User: What chemical problem does this site on UDP-3-O-(3-hydroxymyristoyl)glucosamine N-acyltransferase, from a candidate division WOR-3 bacterium, pose for an antibody Fv?

Target: MGQGTKIDCLVHIGHNVKIGKNCIIIAQVGIGGSCKIGNSVILAGQVGVKDHIEIGDNSIVYAKSALFKSIPPNAKYSGIPARPHYEVLRVYSKIWHNAKQ

Starting design: VH: EVQLQESGPSLVKPSQTLSLTCSVTGDVDLVQRLSWIRKFPGNKLEYMGYIFDDGEKHYHPSLKSRISITRDTSKNQHYLQLSSVTTEDTATYYCANLPLGYWGEGTLVTVSA VL: DIVLTQSPATLSVTPGDSVSLSCRASQSIDQYLHWYQQKSHESPRLLIKYATYLHSGIPSRFSGSGSGTDFTLSINSVETEDFGMYFCQQSYDDTRTFGGGTKLEIK

This is the structural model for those sequences.
Amino acid sequence: MGQGTKIDCLVHIGHNVKIGKNCIIIAQVGIGGSCKIGNSVILAGQVGVKDHIEIGDNSIVYAKSALFKSIPPNAKYSGIPARPHYEVLRVYSKIWHNAKQ
Amino acid sequence: EVQLQESGPSLVKPSQTLSLTCSVTGDVDLVQRLSWIRKFPGNKLEYMGYIFDDGEKHYHPSLKSRISITRDTSKNQHYLQLSSVTTEDTATYYCANLPLGYWGEGTLVTVSA
Amino acid sequence: DIVLTQSPATLSVTPGDSVSLSCRASQSIDQYLHWYQQKSHESPRLLIKYATYLHSGIPSRFSGSGSGTDFTLSINSVETEDFGMYFCQQSYDDTRTFGGGTKLEIK
């Protein structure tokens, strides 16, 4: 557990997890075993992280997302399964546009 | 910083088991996963498999019947065993932590009668 | 079963030239493609992670691009120390296949 990292209530951290410095891990996040969380990572509420993956430094995973694969540094991911956030927003915009027809 | 070093016999006879050790020194806690890779004559690389710090392991399907990757956490050592070797297994063998980019120096193993 | 095809097999250049090396995957691997350099008598050296992210300590003349099936490693103004083998590797699935390599050699 790195210096300055803050962990909220009801967070589950699996075995052999390494967490870097200055992370923010919001309530009800679950982290699978043998994961590496880089420095300055934000895991928003109810994020799920699959075991044996790496989250690169300075990355943000938005609330209620599920990571199934490692993500690069400086990434913003959301969704189930989690993908680059702006791709997810683009897809959802198309879905809601079509629903208004 | 992490240092990786392969060791073991440089010559193995056909049908025997090739056994190699990877010793990890330095910031050993950074090495959550240890992989074995080999380079054949002709500069072709083959990913052989890996082991995580919780014992989870994965082998390349082409080697699955012959390969074993294990570790001893008290010694910070990882082991590769490859059974029933042939001359086709002659290669330079590396241990590596690929996510962080740490590689051993490699060790040439020749399979010859 | 993911095959990575690197081309060309050999690329002959003069120092100062800018070059591009190709890696093509047999199926989409999203951004899970990494580039390595291996000089004679040395261990492989990680250059680029996740198709585009320059590894710490690697000179900025190296860059990566692409996603899905087509990936490119670019070297802007090749230096004499850059000659050697270049390999791509996928981490999309657990086979973690390497490409066949491109030899970068002096013309």

Reply: The site is made of loops that mix charged side chains, histidines and exposed backbone with a nonpolar stretch, I71, P72 and P73. A binder has to replace the water around the polar groups while fitting an uneven surface. Structures here are computed, and every verdict on binding is a prediction from the modeled interface, not a measurement.

Binder residues are marked HC (heavy chain) or LC (light chain), and unmarked residues are the target's. Numbering is sequential along each chain.

User: What does HC D29E/L30G do in CDR-H1?

Reply: Computed binding goes up. HC D29 only grazes K18, whereas glutamate, one methylene longer, forms a salt bridge with it. Position HC 30 has no steady contact either way, and LC Y50 loses its packing on I71. The bridge is the likely benefit, though neither mutation is tested alone. Both carry forward.

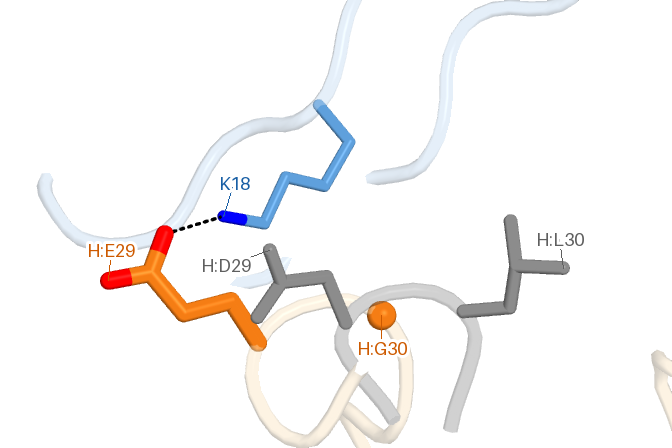
HC D29E/L30G near K18, with old side chains gray, new ones orange and target residues blue. Here and below, any dashes link polar atoms that lie close in one sampled model; the text goes by what most predictions agree on, which may be fewer bonds.

User: And LC Y50N, in CDR-L2?

Reply: It is predicted to be very damaging. The tyrosine rests against P72, and with asparagine the complex has no reliable pose. A small polar amide probably cannot replace the broad face that an aromatic ring offers proline.

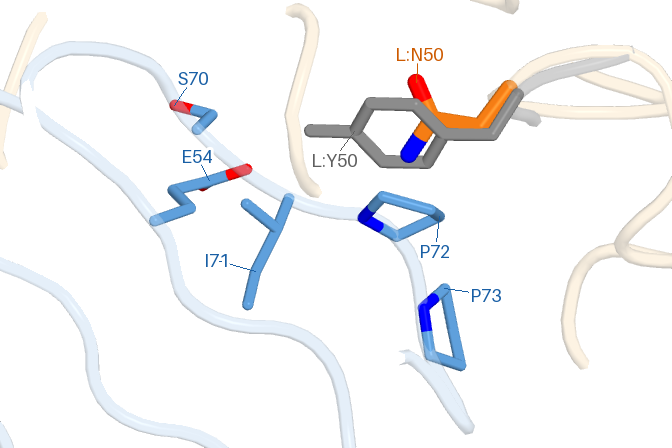
LC Y50N overlaid on the earlier pose, near I71, P72 and P73.

User: How does HC Q32N/D53G/P99T fare?

Reply: It scores below the best design so far. HC Q32 hydrogen-bonds to the backbone of N16 and C35 and packs against K18, while the shorter asparagine just brushes S34, K36 and E54. Glycine gives up HC D53's hydrogen bond to S34 and most of its contact with N16, and HC D54 stops packing on H52. In CDR-H3, HC T99 adds a hydrogen bond to E54, apparently too little to compensate.

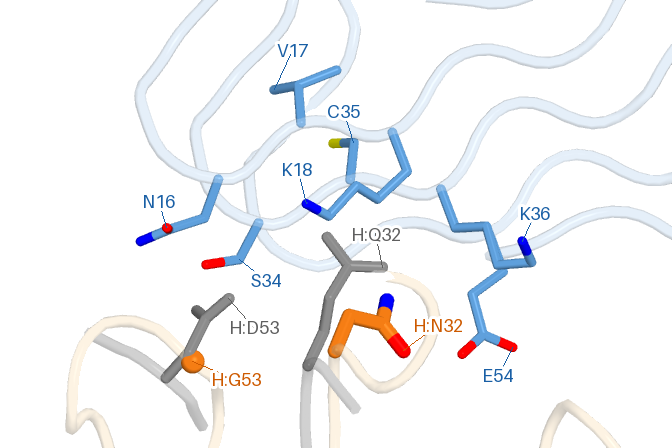
HC Q32N/D53G near N16, K18, S34 and C35.

User: What about LC Y32P, in CDR-L1?

Reply: The predicted effect is strongly negative. The tyrosine lies against K69 and S70 and hydrogen-bonds to the S70 backbone. Proline lacks both the aromatic ring and the hydroxyl and may also bend the loop, which could explain why no dependable pose emerges.

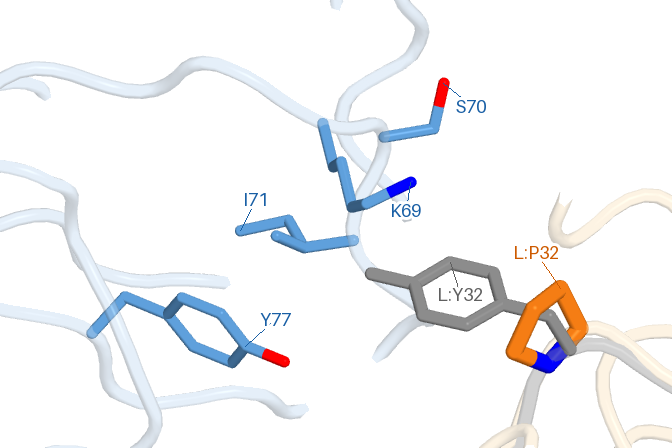
LC Y32P overlaid on the earlier pose, near K69 and S70.

User: Suppose HC F52V comes with LC Y50R?

Reply: Computed binding goes down sharply, and the model cannot place the binder with confidence. The rings that cover H52 and P72, respectively, are both gone. Valine is short and arginine flexible and charged, so either could be responsible.

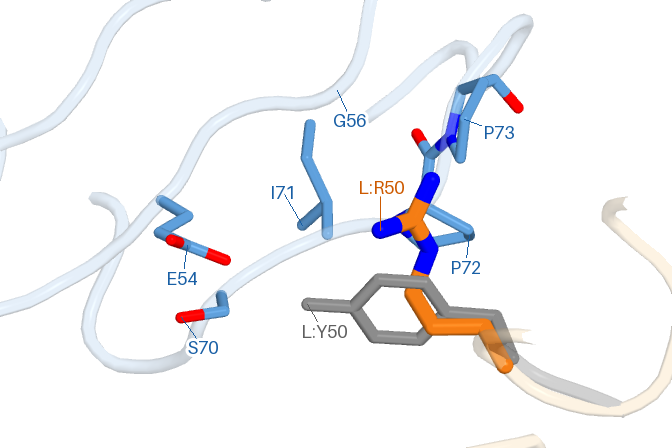
LC Y50R overlaid on the earlier pose, near E54, I71 and P72.

User: What happens with HC E29A/LC Y53L?

Reply: This candidate scores far below the best design so far, with no trustworthy pose. Alanine cannot form the K18 salt bridge. Leucine replaces a tyrosine that lies over P72 and P73 and hydrogen-bonds to the P73 backbone. The two effects cannot be separated.

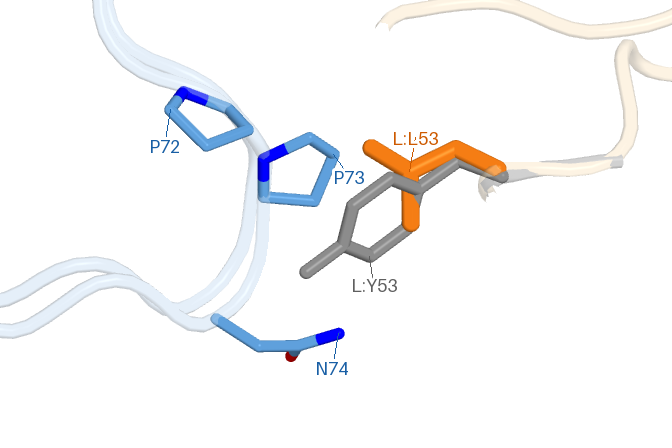
LC Y53L overlaid on the earlier pose, near P72 and P73.

User: And LC D30E, in CDR-L1?

Reply: It is predicted to be helpful. Aspartate hardly reaches R83, but glutamate makes a salt bridge with it. The charge is unchanged, so extra reach is the likely reason. This mutation carries forward.

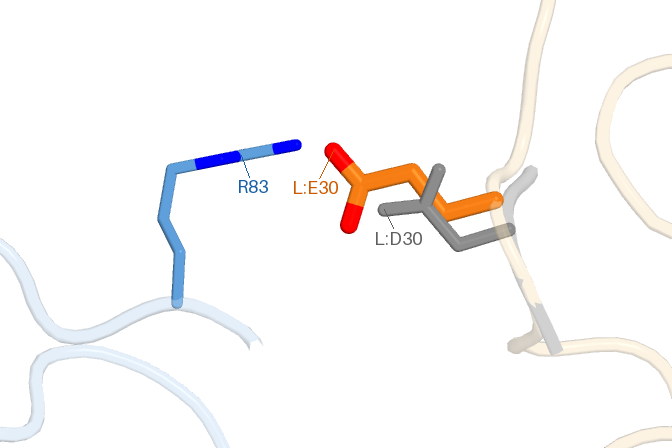
LC D30E beside R83.

User: What does LC Y53F do?

Reply: It is predicted to be tolerated, scoring about level with the best design so far. Tyrosine packs on P73 in this comparison, and phenylalanine on both P72 and P73, suggesting that the ring matters more than the hydroxyl. The design keeps tyrosine.

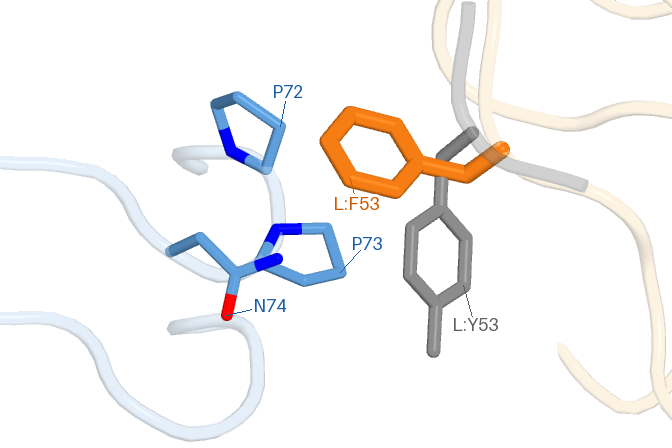
LC Y53F beside P72 and P73.

User: How about HC D53N/LC Y92L?

Reply: The pair is predicted to be highly damaging. Asparagine keeps HC D53's contact with N16 and hydrogen bond to S34. In CDR-L3, however, LC Y92 packs on K69 and bonds to it through its own backbone, while leucine scarcely meets it. New contacts appear, HC Q32 with K36 and a salt bridge from LC E30 to K69, without rescuing the candidate. The lost tyrosine is the likelier cause, though removing the aspartate's charge may also matter.

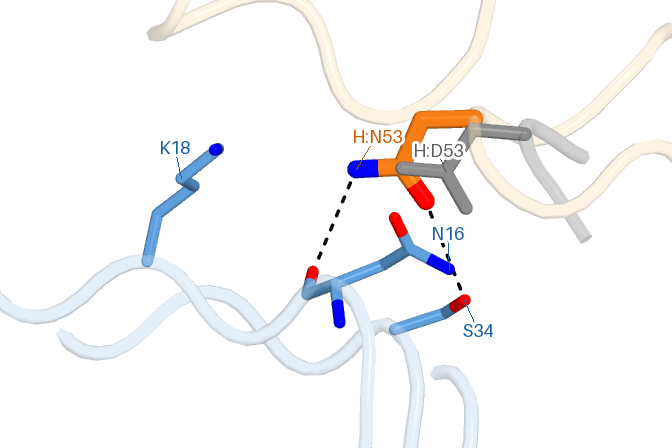
HC D53N near N16, K18 and S34.

User: What is the outcome for HC Q32H?

Reply: Computed binding goes down. Histidine leans on K36 but loses glutamine's hydrogen bonds to the N16 and C35 backbone and its packing on K18. HC D54 gains packing on H15, and LC Y50 on I71, evidently not enough. As the earlier asparagine also suggests, this spot seems to need an amide at glutamine's length.

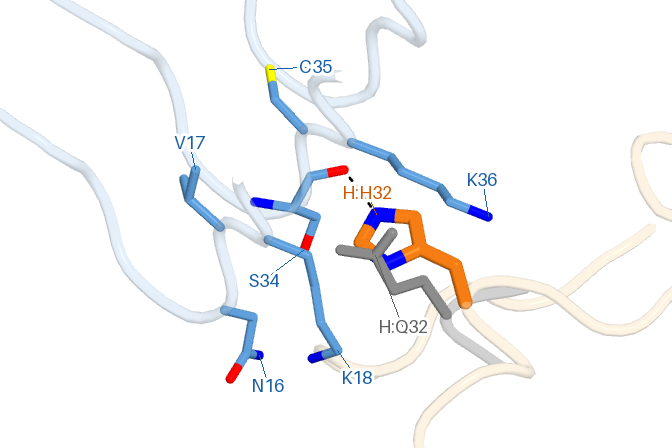
HC Q32H near N16, K18, C35 and K36.

User: And HC D53T/P99L?

Reply: The predicted effect is negative. Threonine holds neither N16 nor S34, and leucine loses proline's contact with E54. HC Q32 also drops its bond to the C35 backbone, hinting that these neighboring contacts support one another.

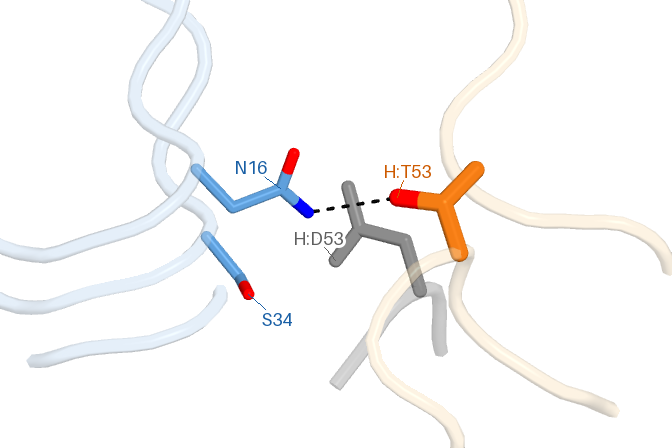
HC D53T near N16 and S34.

User: What about HC E56Y/H58G/P99S?

Reply: It is predicted to be advantageous. In CDR-H2, HC E56 packs on H52 but sits close to the like-charged D51. Tyrosine keeps that packing without the negative charge. HC S99 trades proline's packing on E54 for a hydrogen bond, while position HC 58 has no steady contact before or after. HC D54 also gains a hydrogen bond and packing with H15. Less repulsion and better polar pairing plausibly help, but no single mutation can take the credit. All three carry forward.

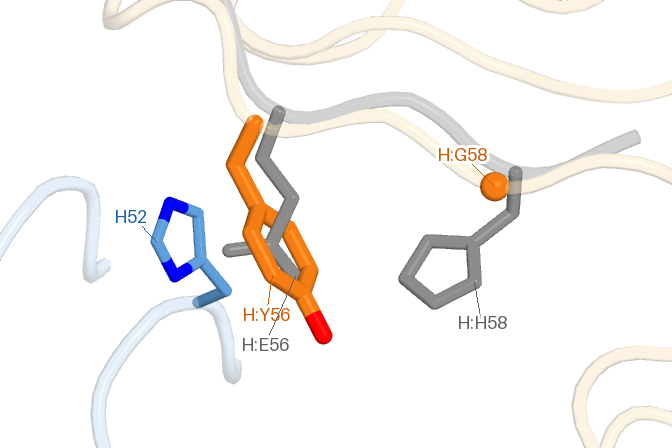
HC E56Y/H58G near H52.

User: How does HC F52T do, in CDR-H2?

Reply: It scores far below the best design so far. Phenylalanine packs against H52, and threonine leaves the pose uncertain. A small branched side chain probably cannot cover the imidazole, which also fits the earlier valine candidate.

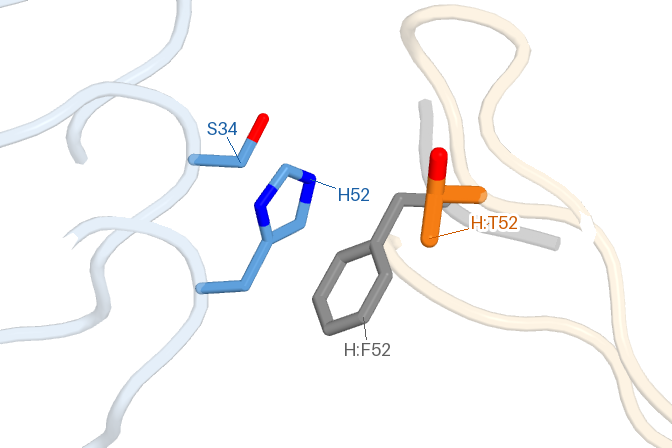
HC F52T near S34 and H52.

User: And HC F52Y with LC E30L/Y32G?

Reply: Computed binding goes down steeply, and no convincing pose remains. Leucine cannot form the R83 salt bridge, and glycine removes the side chain that engages K69 and the S70 backbone. HC Y52 retains a ring that might cover H52, so this candidate cannot show whether its added hydroxyl is a problem.

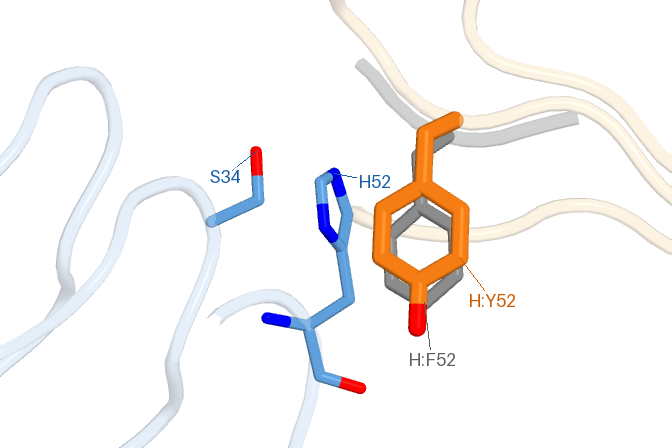
HC F52Y overlaid on the earlier pose, near S34 and H52.

User: What does HC D54S do, in CDR-H2?

Reply: It is predicted to be harmful. Aspartate hydrogen-bonds to H15, S34 and H52 and nestles against both histidines. Serine keeps only the bond to H52, presumably because a short hydroxyl cannot span the partners that a carboxylate can.

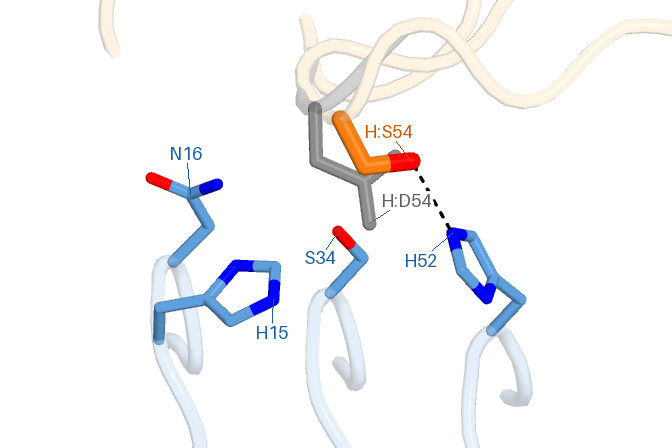
HC D54S among H15, S34 and H52.

User: And HC D54F/LC Y53H?

Reply: The predicted effect is strongly negative, with the binder's placement unresolved. Phenylalanine cannot make aspartate's hydrogen bonds to H15, S34 and H52 and may crowd them. Histidine offers P72 and P73 a smaller, more polar ring than tyrosine. Either change could contribute.

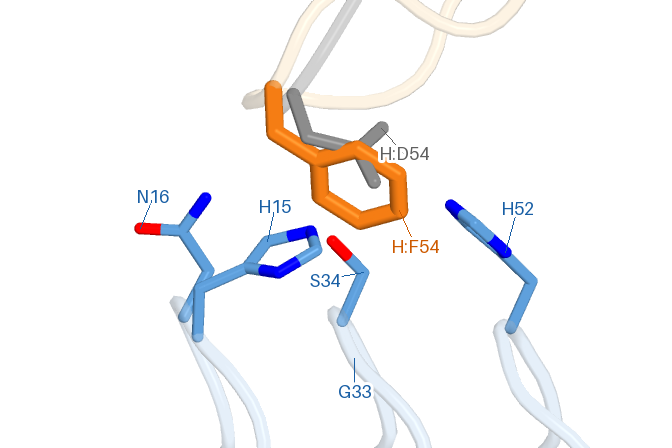
HC D54F overlaid on the earlier pose, near H15, S34 and H52.

User: Which design is best overall?

Reply: The one carrying HC D29E/L30G/E56Y/H58G/P99S and LC D30E. It scores far above the start, and its interface is confidently predicted.

Final design: VH: EVQLQESGPSLVKPSQTLSLTCSVTGDVEGVQRLSWIRKFPGNKLEYMGYIFDDGYKGYHPSLKSRISITRDTSKNQHYLQLSSVTTEDTATYYCANLSLGYWGEGTLVTVSA VL: DIVLTQSPATLSVTPGDSVSLSCRASQSIEQYLHWYQQKSHESPRLLIKYATYLHSGIPSRFSGSGSGTDFTLSINSVETEDFGMYFCQQSYDDTRTFGGGTKLEIK

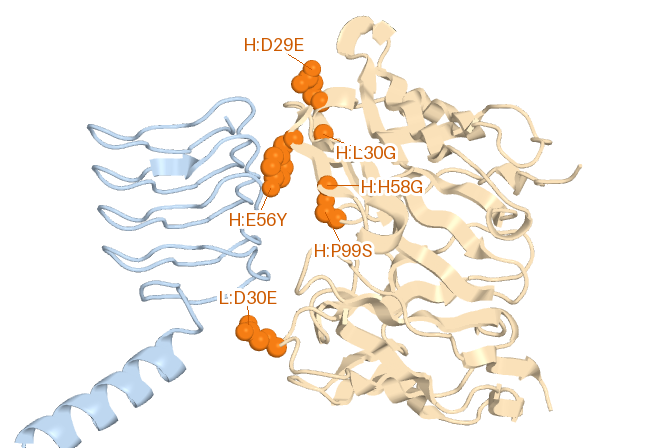
The final complex, with the target pale blue, the binder pale orange and side chains that differ from the start as orange spheres.

User: So what does this target want from a binder?

Reply: The predictions favor aromatic rings at HC 52 against H52, LC 50 and LC 53 against P72 and P73, and LC 32 and probably LC 92 against K69. Phenylalanine serves about as well as tyrosine at LC 53.

They also favor precisely sized polar groups: HC Q32 for the N16 and C35 backbone, HC D54 for H15, S34 and H52, and probably HC D53 for S34. Glutamates at HC 29 and LC 30 reach K18 and R83, which aspartates hardly do. Tyrosine at HC 56 and serine at HC 99, facing E54, are supported only as part of a combination.

The changes to avoid are replacing those rings with small or non-aromatic side chains, disturbing the hydrogen bonds of HC Q32 and HC D54, and probably placing negative charge beside the target's D51.